The target is small ribosomal subunit protein bS6 from Staphylococcus aureus.

Target sequence: MRTYEVMYIVRPNIEEDAKKALVERFNGILATEGAEVLEAKDWGKRRLAYEINDFKDGFYNIVRVKSDNNKATDEFQRLAKISDDIIRYMVIREDEDK

Starting binder: GPDYTLEEMLKKFAELFEEAGRLGVVKSEQTKDHIEEVRGYSKKPAKIMLKSHLRILIQDLTDEKAIARARKFIRELN

Computed backbone of the complex, before any changes:
């Protein structure tokens, strides 16, 4: 059983209702395949450390996930990679953060 | 690992992003603006935000020494 830290950044010019639906969808993916979302924090709009795709800001979401496999986090990454609305994402296993 | 103060974390973060600028990866003065936002955090959320952006930077880096320095700093922030 491992803990994952997931972070993703949504483009700042997304419409509010679309952002809410996107966040609900992506956090929901992380609660599939036996995975459990321990904590999901909406950090709001924040300044990026550097400009990405001509964006200077983004909406930050940080999610902690517990699972004995990678299936939910693999599906998250697959869908995040092809989303037009997610400008960056990462999945970190807690034991790899050492 | 080192028990950095918030100011020490931010200074080291800035140095790594300055290196990334010299390598042509980062071309935004907004790293200073990001640092000023994080200066208002307590240590734990600051560590989370800085580690997240170091890992994003690694996705965009190709220089192996810069990657290694960023990874080392991530481990130090644990």
């Amino acid at each position: 059983m491992r803990t994952y830290e997931v972070m993703y950044i949504v483009r700042p010019n997304i419409e509010e209702d679309a952002k809410k639906a996107l966040v609900e969808r992506f956090n929901g993916i992380l609660a599939t395949e036996g995975a459990e979302v321990l904590e999901a924090k909406d950090w709001g709009k924040r300044r990026l450390a550097y400009e990405i795709n001509d964006f200077k800001d983004g909406f930050y979401n940080i999610v902690r996930v517990k699972s004995d496999n990678n299936k939910a986090t693999d599906e998250f990454q697959r869908l995040a990679k092809i989303s037009d609305d997610i400008i960056r994402y990462m999945v970190i296993r807690e034991d790899e953060d050492k | 690992g080192p028990d950095y103060t918030l100011e020490e974390m931010l200074k080291k973060f800035a140095e790594l992003f300055e290196e990334a600028g010299r390598l042509g990866v980062v071309k935004s003065e907004q790293t200073k603006d990001h640092i000023e936002e994080v200066r208002g955090y307590s240590k734990k959320p600051a560590k989370i935000m800085l580690k997240s952006h170091l890992r994003i930077l690694i996705q965009d880096l190709t220089d192996e020494k810069a990657i290694a320095r960023a990874r080392k700093f991530i481990r130090e922030l644990n």

All structures and binding outcomes here are computed predictions, and none was measured in an experiment.

## Candidate 1: positions 17, 53 and 59

Changing the binder's F to Y at position 17, H to W at position 53 and Q to I at position 59 is predicted to destabilize the complex severely. W53 keeps the hydrogen bond to target Y60, but I59 cannot replace glutamine's bond to the target's Y89 backbone, and binder F13 loses target A49. The bulky tryptophan may crowd that region, though the edits cannot be separated. The starting binder remains the running best.

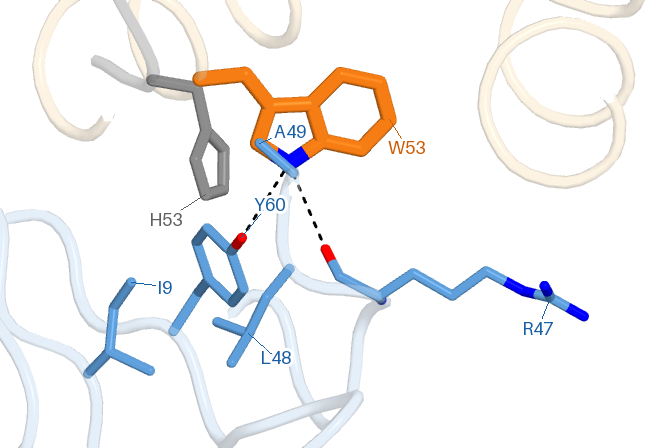
H to W at position 53, with the old side chain gray, the new one orange, and target R47, L48, A49 and Y60 blue. Each close-up shows one of several predicted models, with close polar atoms joined by dashes; the text goes by what most predictions agree on, which may be fewer bonds.

## Candidate 2: positions 34, 56 and 59

H to W at position 34, I to D at position 56 and Q to F at position 59 are together predicted to be highly damaging. No reliable binding arrangement emerges. The original I56 lies against target M7, Y50, R88 and M90, so a charge in that largely hydrophobic patch is a plausible cause.

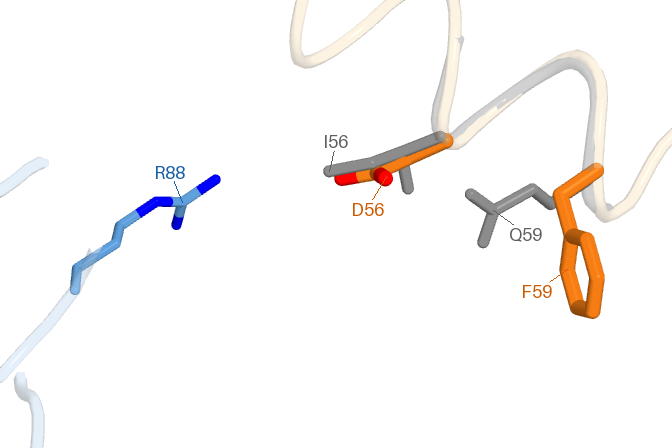
I to D at position 56 and Q to F at position 59 near target R88, with the old binder overlaid on the new pose.

## Candidate 3: positions 34, 49 and 59

This candidate combines H to F at position 34, M to L at position 49 and Q to E at position 59, and is predicted to destabilize the complex. L49 still touches target W43 and Y60. However, F34 and E59 give up hydrogen bonds to the target backbone at R47 and Y89, respectively. New salt bridges, including E59 to target R88, apparently do not compensate.

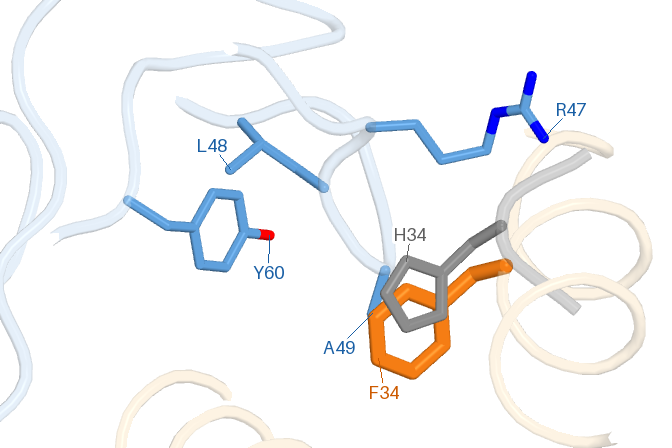
H to F at position 34, beside target R47, L48, A49 and Y60.

## Candidate 4: positions 30, 56 and 78

Severe destabilization is predicted for Q to W at position 30, I to E at position 56 and N to Q at position 78. The binder's placement is too uncertain to interpret new contacts. As in candidate 2, an acid replaces the hydrophobic I56, which raises suspicion of that edit without isolating it.

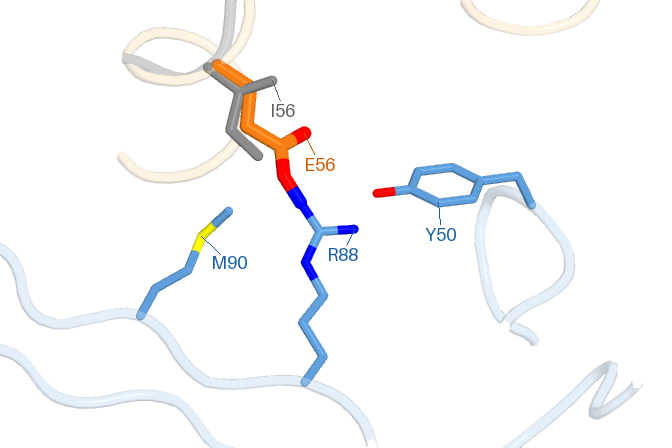
I to E at position 56 near target Y50, R88 and M90, with the old binder superimposed on the new pose.

## Candidate 5: position 30

Q to N at position 30 is predicted to be tolerated, with no real gain, so it is not kept. The shorter amide still hydrogen bonds to the target backbone at L48 and K56 and touches target R47 and Y50, which probably explains why so little changes.

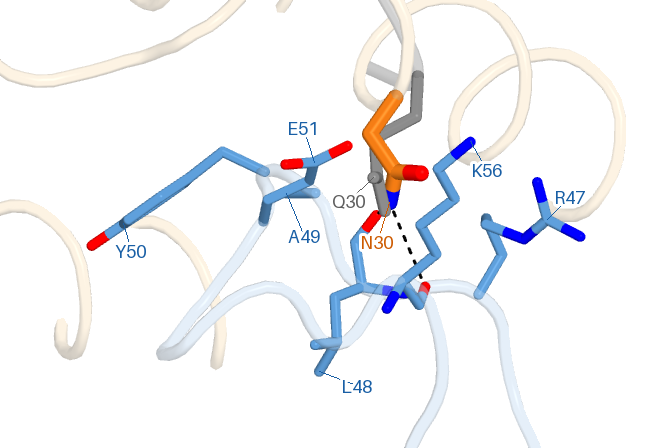
Q to N at position 30, with target R47, L48, Y50 and K56.

## Candidate 6: position 48

Replacing I with R at position 48 is predicted to be damaging. The isoleucine, in the binder's third helix, rests on target W43. Arginine keeps that contact and adds a salt bridge to target E5, but also brings its positive charge near target K41. That repulsion, along with lost contacts between the second helix and target R47 and A49, may outweigh the new bridge.

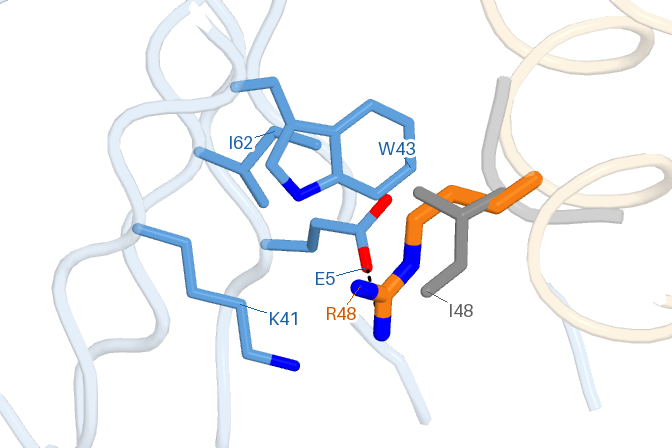
I to R at position 48, among target E5, K41, W43 and I62.

## Candidate 7: positions 30 and 52

Q to W at position 30 with S to M at position 52 is predicted to leave stability about the same. W30 trades hydrogen bonds to the target backbone for bonding to target E51. M52 reaches beyond serine's partners, target M7 and M90, to I9, Y60 and I62, but binder I56, L57 and Q59 lose contacts. Gains and losses may cancel, and neither edit is kept.

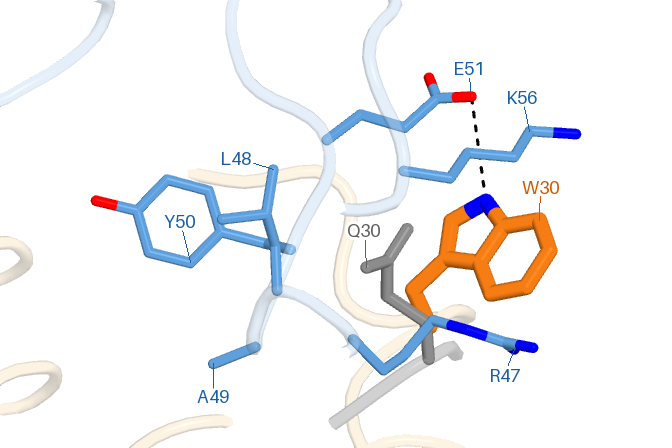
Q to W at position 30, next to target R47, Y50, E51 and K56.

## Candidate 8: positions 53 and 57

The pair H to Y at position 53 and L to Y at position 57 is predicted to be very damaging, and yields no trustworthy pose. In the running best, H53 fits against target L48, A49 and Y60, and L57 against target Y50. Larger rings on neighbouring helical turns may simply not fit there.

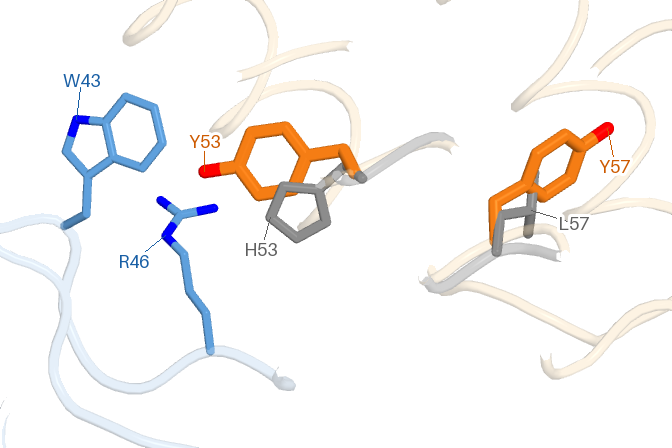
H to Y at position 53 and L to Y at position 57, with target W43 and R46 and the old binder overlaid on the new pose.

## Candidate 9: position 34

On its own, H to Y at position 34 is predicted to stabilize the complex slightly. This second-helix residue loses its hydrogen bond to the target's R47 backbone but now lies against R47 as well as L48 and A49, while binder E37 gains a salt bridge to R47. Broader coverage of this target loop probably helps. This candidate becomes the running best.

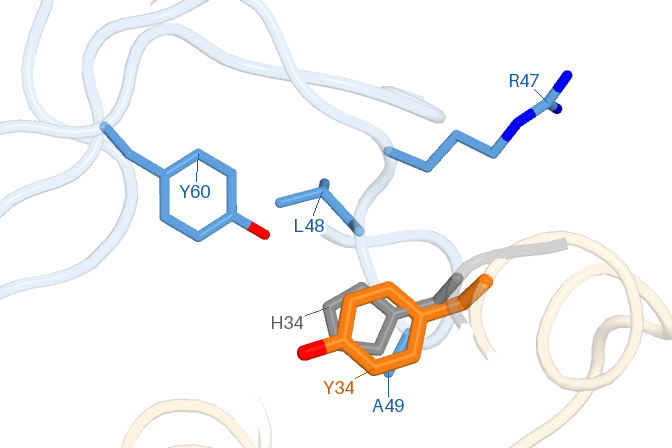
H to Y at position 34, alongside target R47, L48, A49 and Y60.

## Candidate 10: position 17

F to Y at position 17, in the first helix, is predicted to destabilize the complex. Either ring touches target A49 and Y50, but the added hydroxyl finds no hydrogen bond on the target here, and binder H53 and I56 lose contacts with the same loop. The extra polar group may disturb a snug fit.

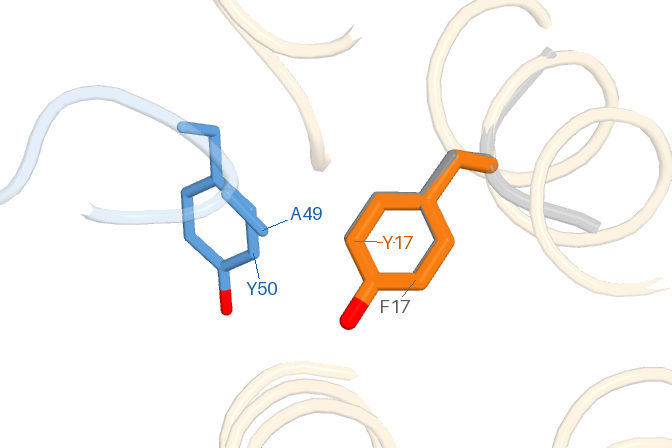
F to Y at position 17, by target A49 and Y50.

## Candidate 11: positions 45, 52 and 65

Together, P to D at position 45, S to Y at position 52 and K to E at position 65 are predicted to be advantageous. Where S52 only grazes target M7 and M90, Y52 spreads over M7, I62, M90 and I92 on the target's strands and hydrogen bonds to its E5. D45 touches target W43 as proline does, and position 65 makes no lasting contact either way. Y52 is thus the likeliest contributor, although it is not tested alone. All three edits enter the running best.

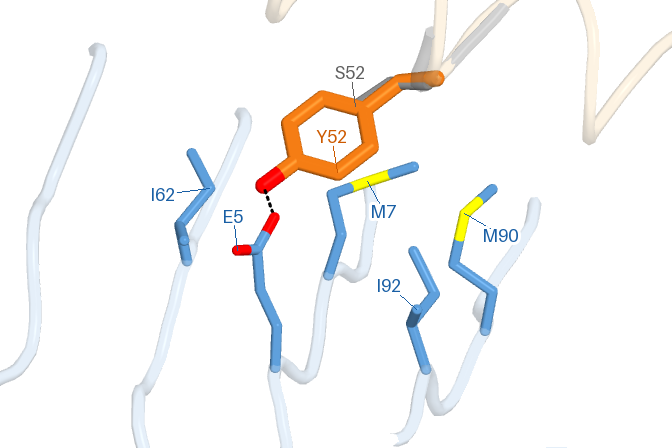
S to Y at position 52, with target E5, M7, I62, M90 and I92.

## Candidate 12: position 13

A damaging effect is predicted for F to L at position 13. Phenylalanine reaches from the first helix to target A49, whereas leucine has no consistent target contact. The main-chain hydrogen bond between binder T31 and target A49 also disappears, suggesting that the ring helps seat this loop.

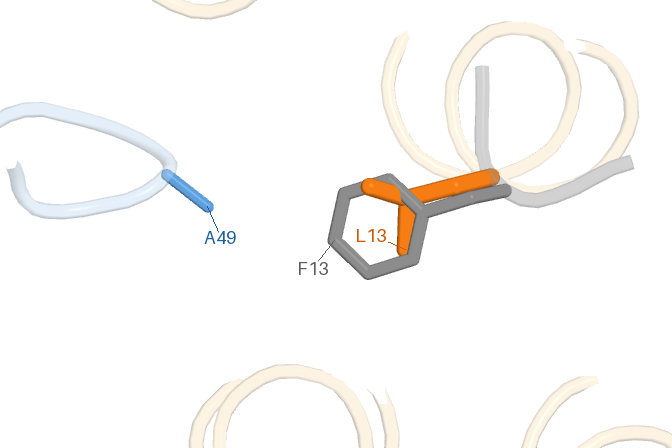
F to L at position 13, near target A49.

## Candidate 13: positions 56 and 78

I to M at position 56 and N to K at position 78 are predicted to be tolerated, leaving the running best unchanged. Methionine keeps isoleucine's partners and adds target I9, consistent with a site that accepts different hydrophobic shapes. At the binder's C terminus, K78 loses the hydrogen bond to target D97 and only brushes E96.

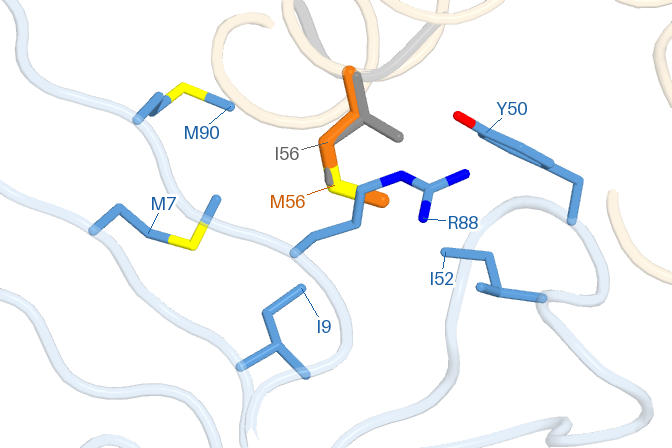
I to M at position 56, amid target M7, I9, Y50, R88 and M90.

## Candidate 14: positions 57 and 78

With L to I at position 57 and N to Q at position 78, predicted stability hardly moves. Both edits are conservative: I57 still meets target Y50, and Q78 still offers an amide hydrogen bond to target D97. Neither is carried forward.

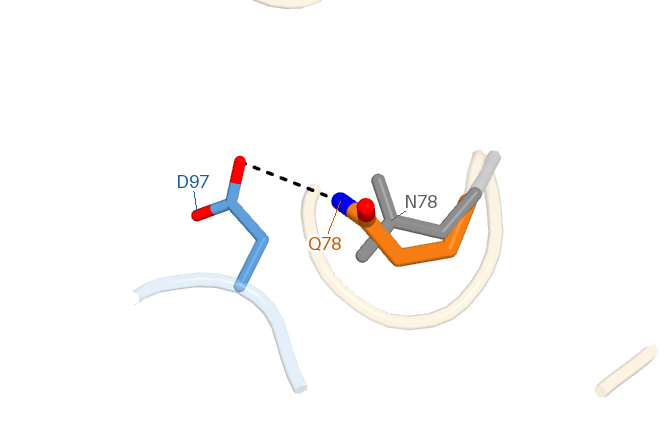
N to Q at position 78, beside target D97.

## Candidate 15: position 56

I to R at position 56 is predicted to destabilize the complex greatly. Arginine hydrogen bonds to target Y50, but abandons target M7 and M90 and puts a positive charge beside target R88. Since methionine is tolerated and both candidates with an acid here fare very poorly, the position appears to need a hydrophobic, uncharged side chain.

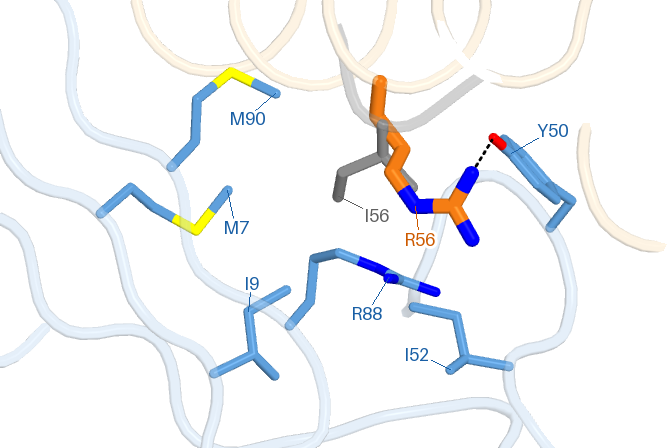
I to R at position 56, with target M7, Y50, R88 and M90.

## Candidate 16: positions 17 and 37

F to I at position 17 plus E to Y at position 37 is predicted to be slightly advantageous. I17 keeps target Y50 but leaves A49, and Y37 lies against target R47 without glutamate's salt bridge or hydrogen bond. Meanwhile, binder K27 gains a main-chain hydrogen bond with target E51 and a salt bridge with target D54, so the benefit may be indirect. Both edits join the running best.

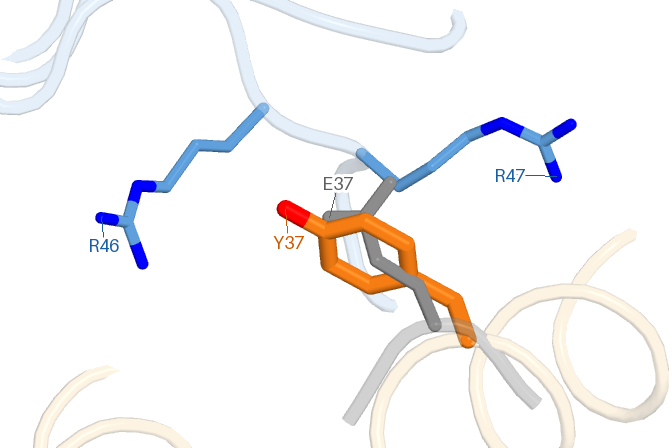
E to Y at position 37, next to target R46 and R47.

## Candidate 17: positions 37 and 63

Reverting Y to E at position 37, along with D to N at position 63, is predicted to be neutral. E37 recovers its salt bridge and hydrogen bond with target R47, while loop position 63 has no persistent target contact. This hints that either residue serves at 37 and that I17 may account for the previous gain. The running best stands.

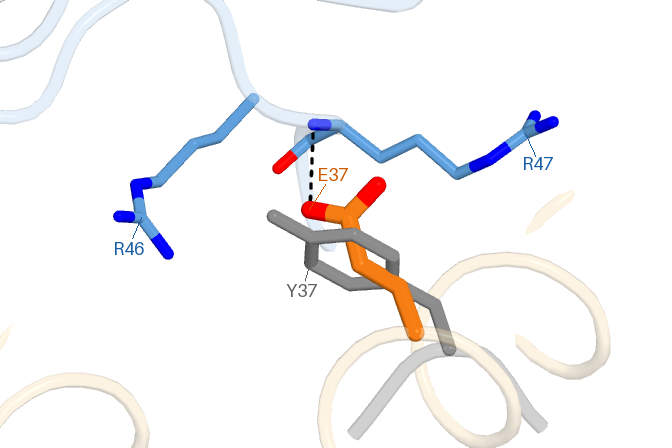
Y to E at position 37, with target R46 and R47.

## Candidate 18: positions 31 and 53

T to F at position 31 and H to N at position 53 are predicted to be tolerated, without improvement, and are not kept. F31 bonds to target A49 through its main chain, and N53 preserves the hydrogen bond to target Y60 while losing touch with L48. A compact polar residue seems sufficient at 53.

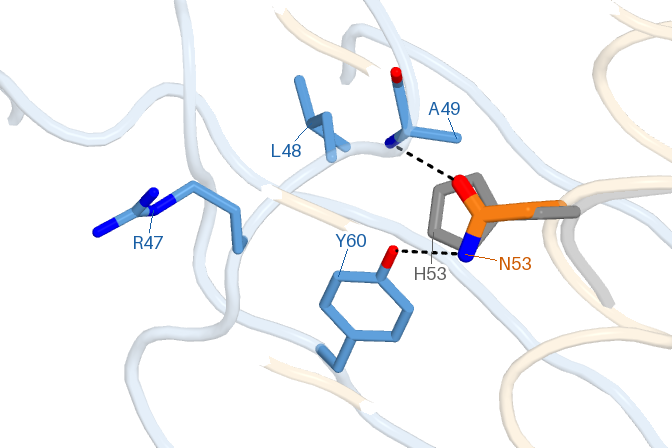
H to N at position 53, among target R47, L48, A49 and Y60.

## The overall best

Candidate 16 is the best design, and is predicted to form a far more stable complex than the starting binder. It carries I17, Y34, Y37, D45, Y52 and E65.

Final binder: GPDYTLEEMLKKFAELIEEAGRLGVVKSEQTKDYIEYVRGYSKKDAKIMLKYHLRILIQDLTDEEAIARARKFIRELN

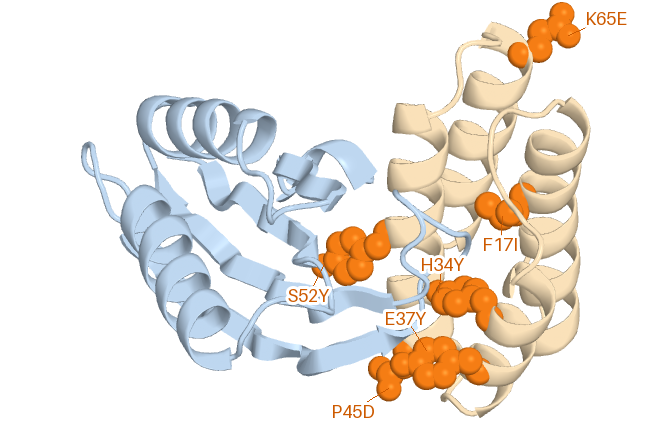
The whole final complex, with the target pale blue, the binder pale orange and side chains that differ from the start as orange spheres.

## What this target wants

The predictions favor a binder that covers both the target's strand surface around M7 and M90 and its loop around A49 and Y50. On the strands, they favor a hydrophobic isoleucine or methionine at binder position 56 and, probably, a tyrosine at 52 that combines broad packing with a hydrogen bond to target E5. Binder I48 and M49 supply nonpolar cover for target W43. Around these, binder R55 and D60 pair with target D97 and R88, though neither is varied, and binder Q59 bonds to the target backbone.

Along the loop, the predictions favor binder F13 and Y34, a nonpolar residue at 17, and a compact hydrogen-bonding residue such as histidine or asparagine at 53. Binder positions 30, 37 and 78 look more forgiving.

They weigh most clearly against charge at 56, and also against arginine at 48, tyrosine at 17 and leucine at 13. Large aromatics at 53 look risky, although they appear only alongside other edits. Across these candidates, extending the packing tends to fare better than adding a salt bridge or hydrogen bond at the expense of the existing fit.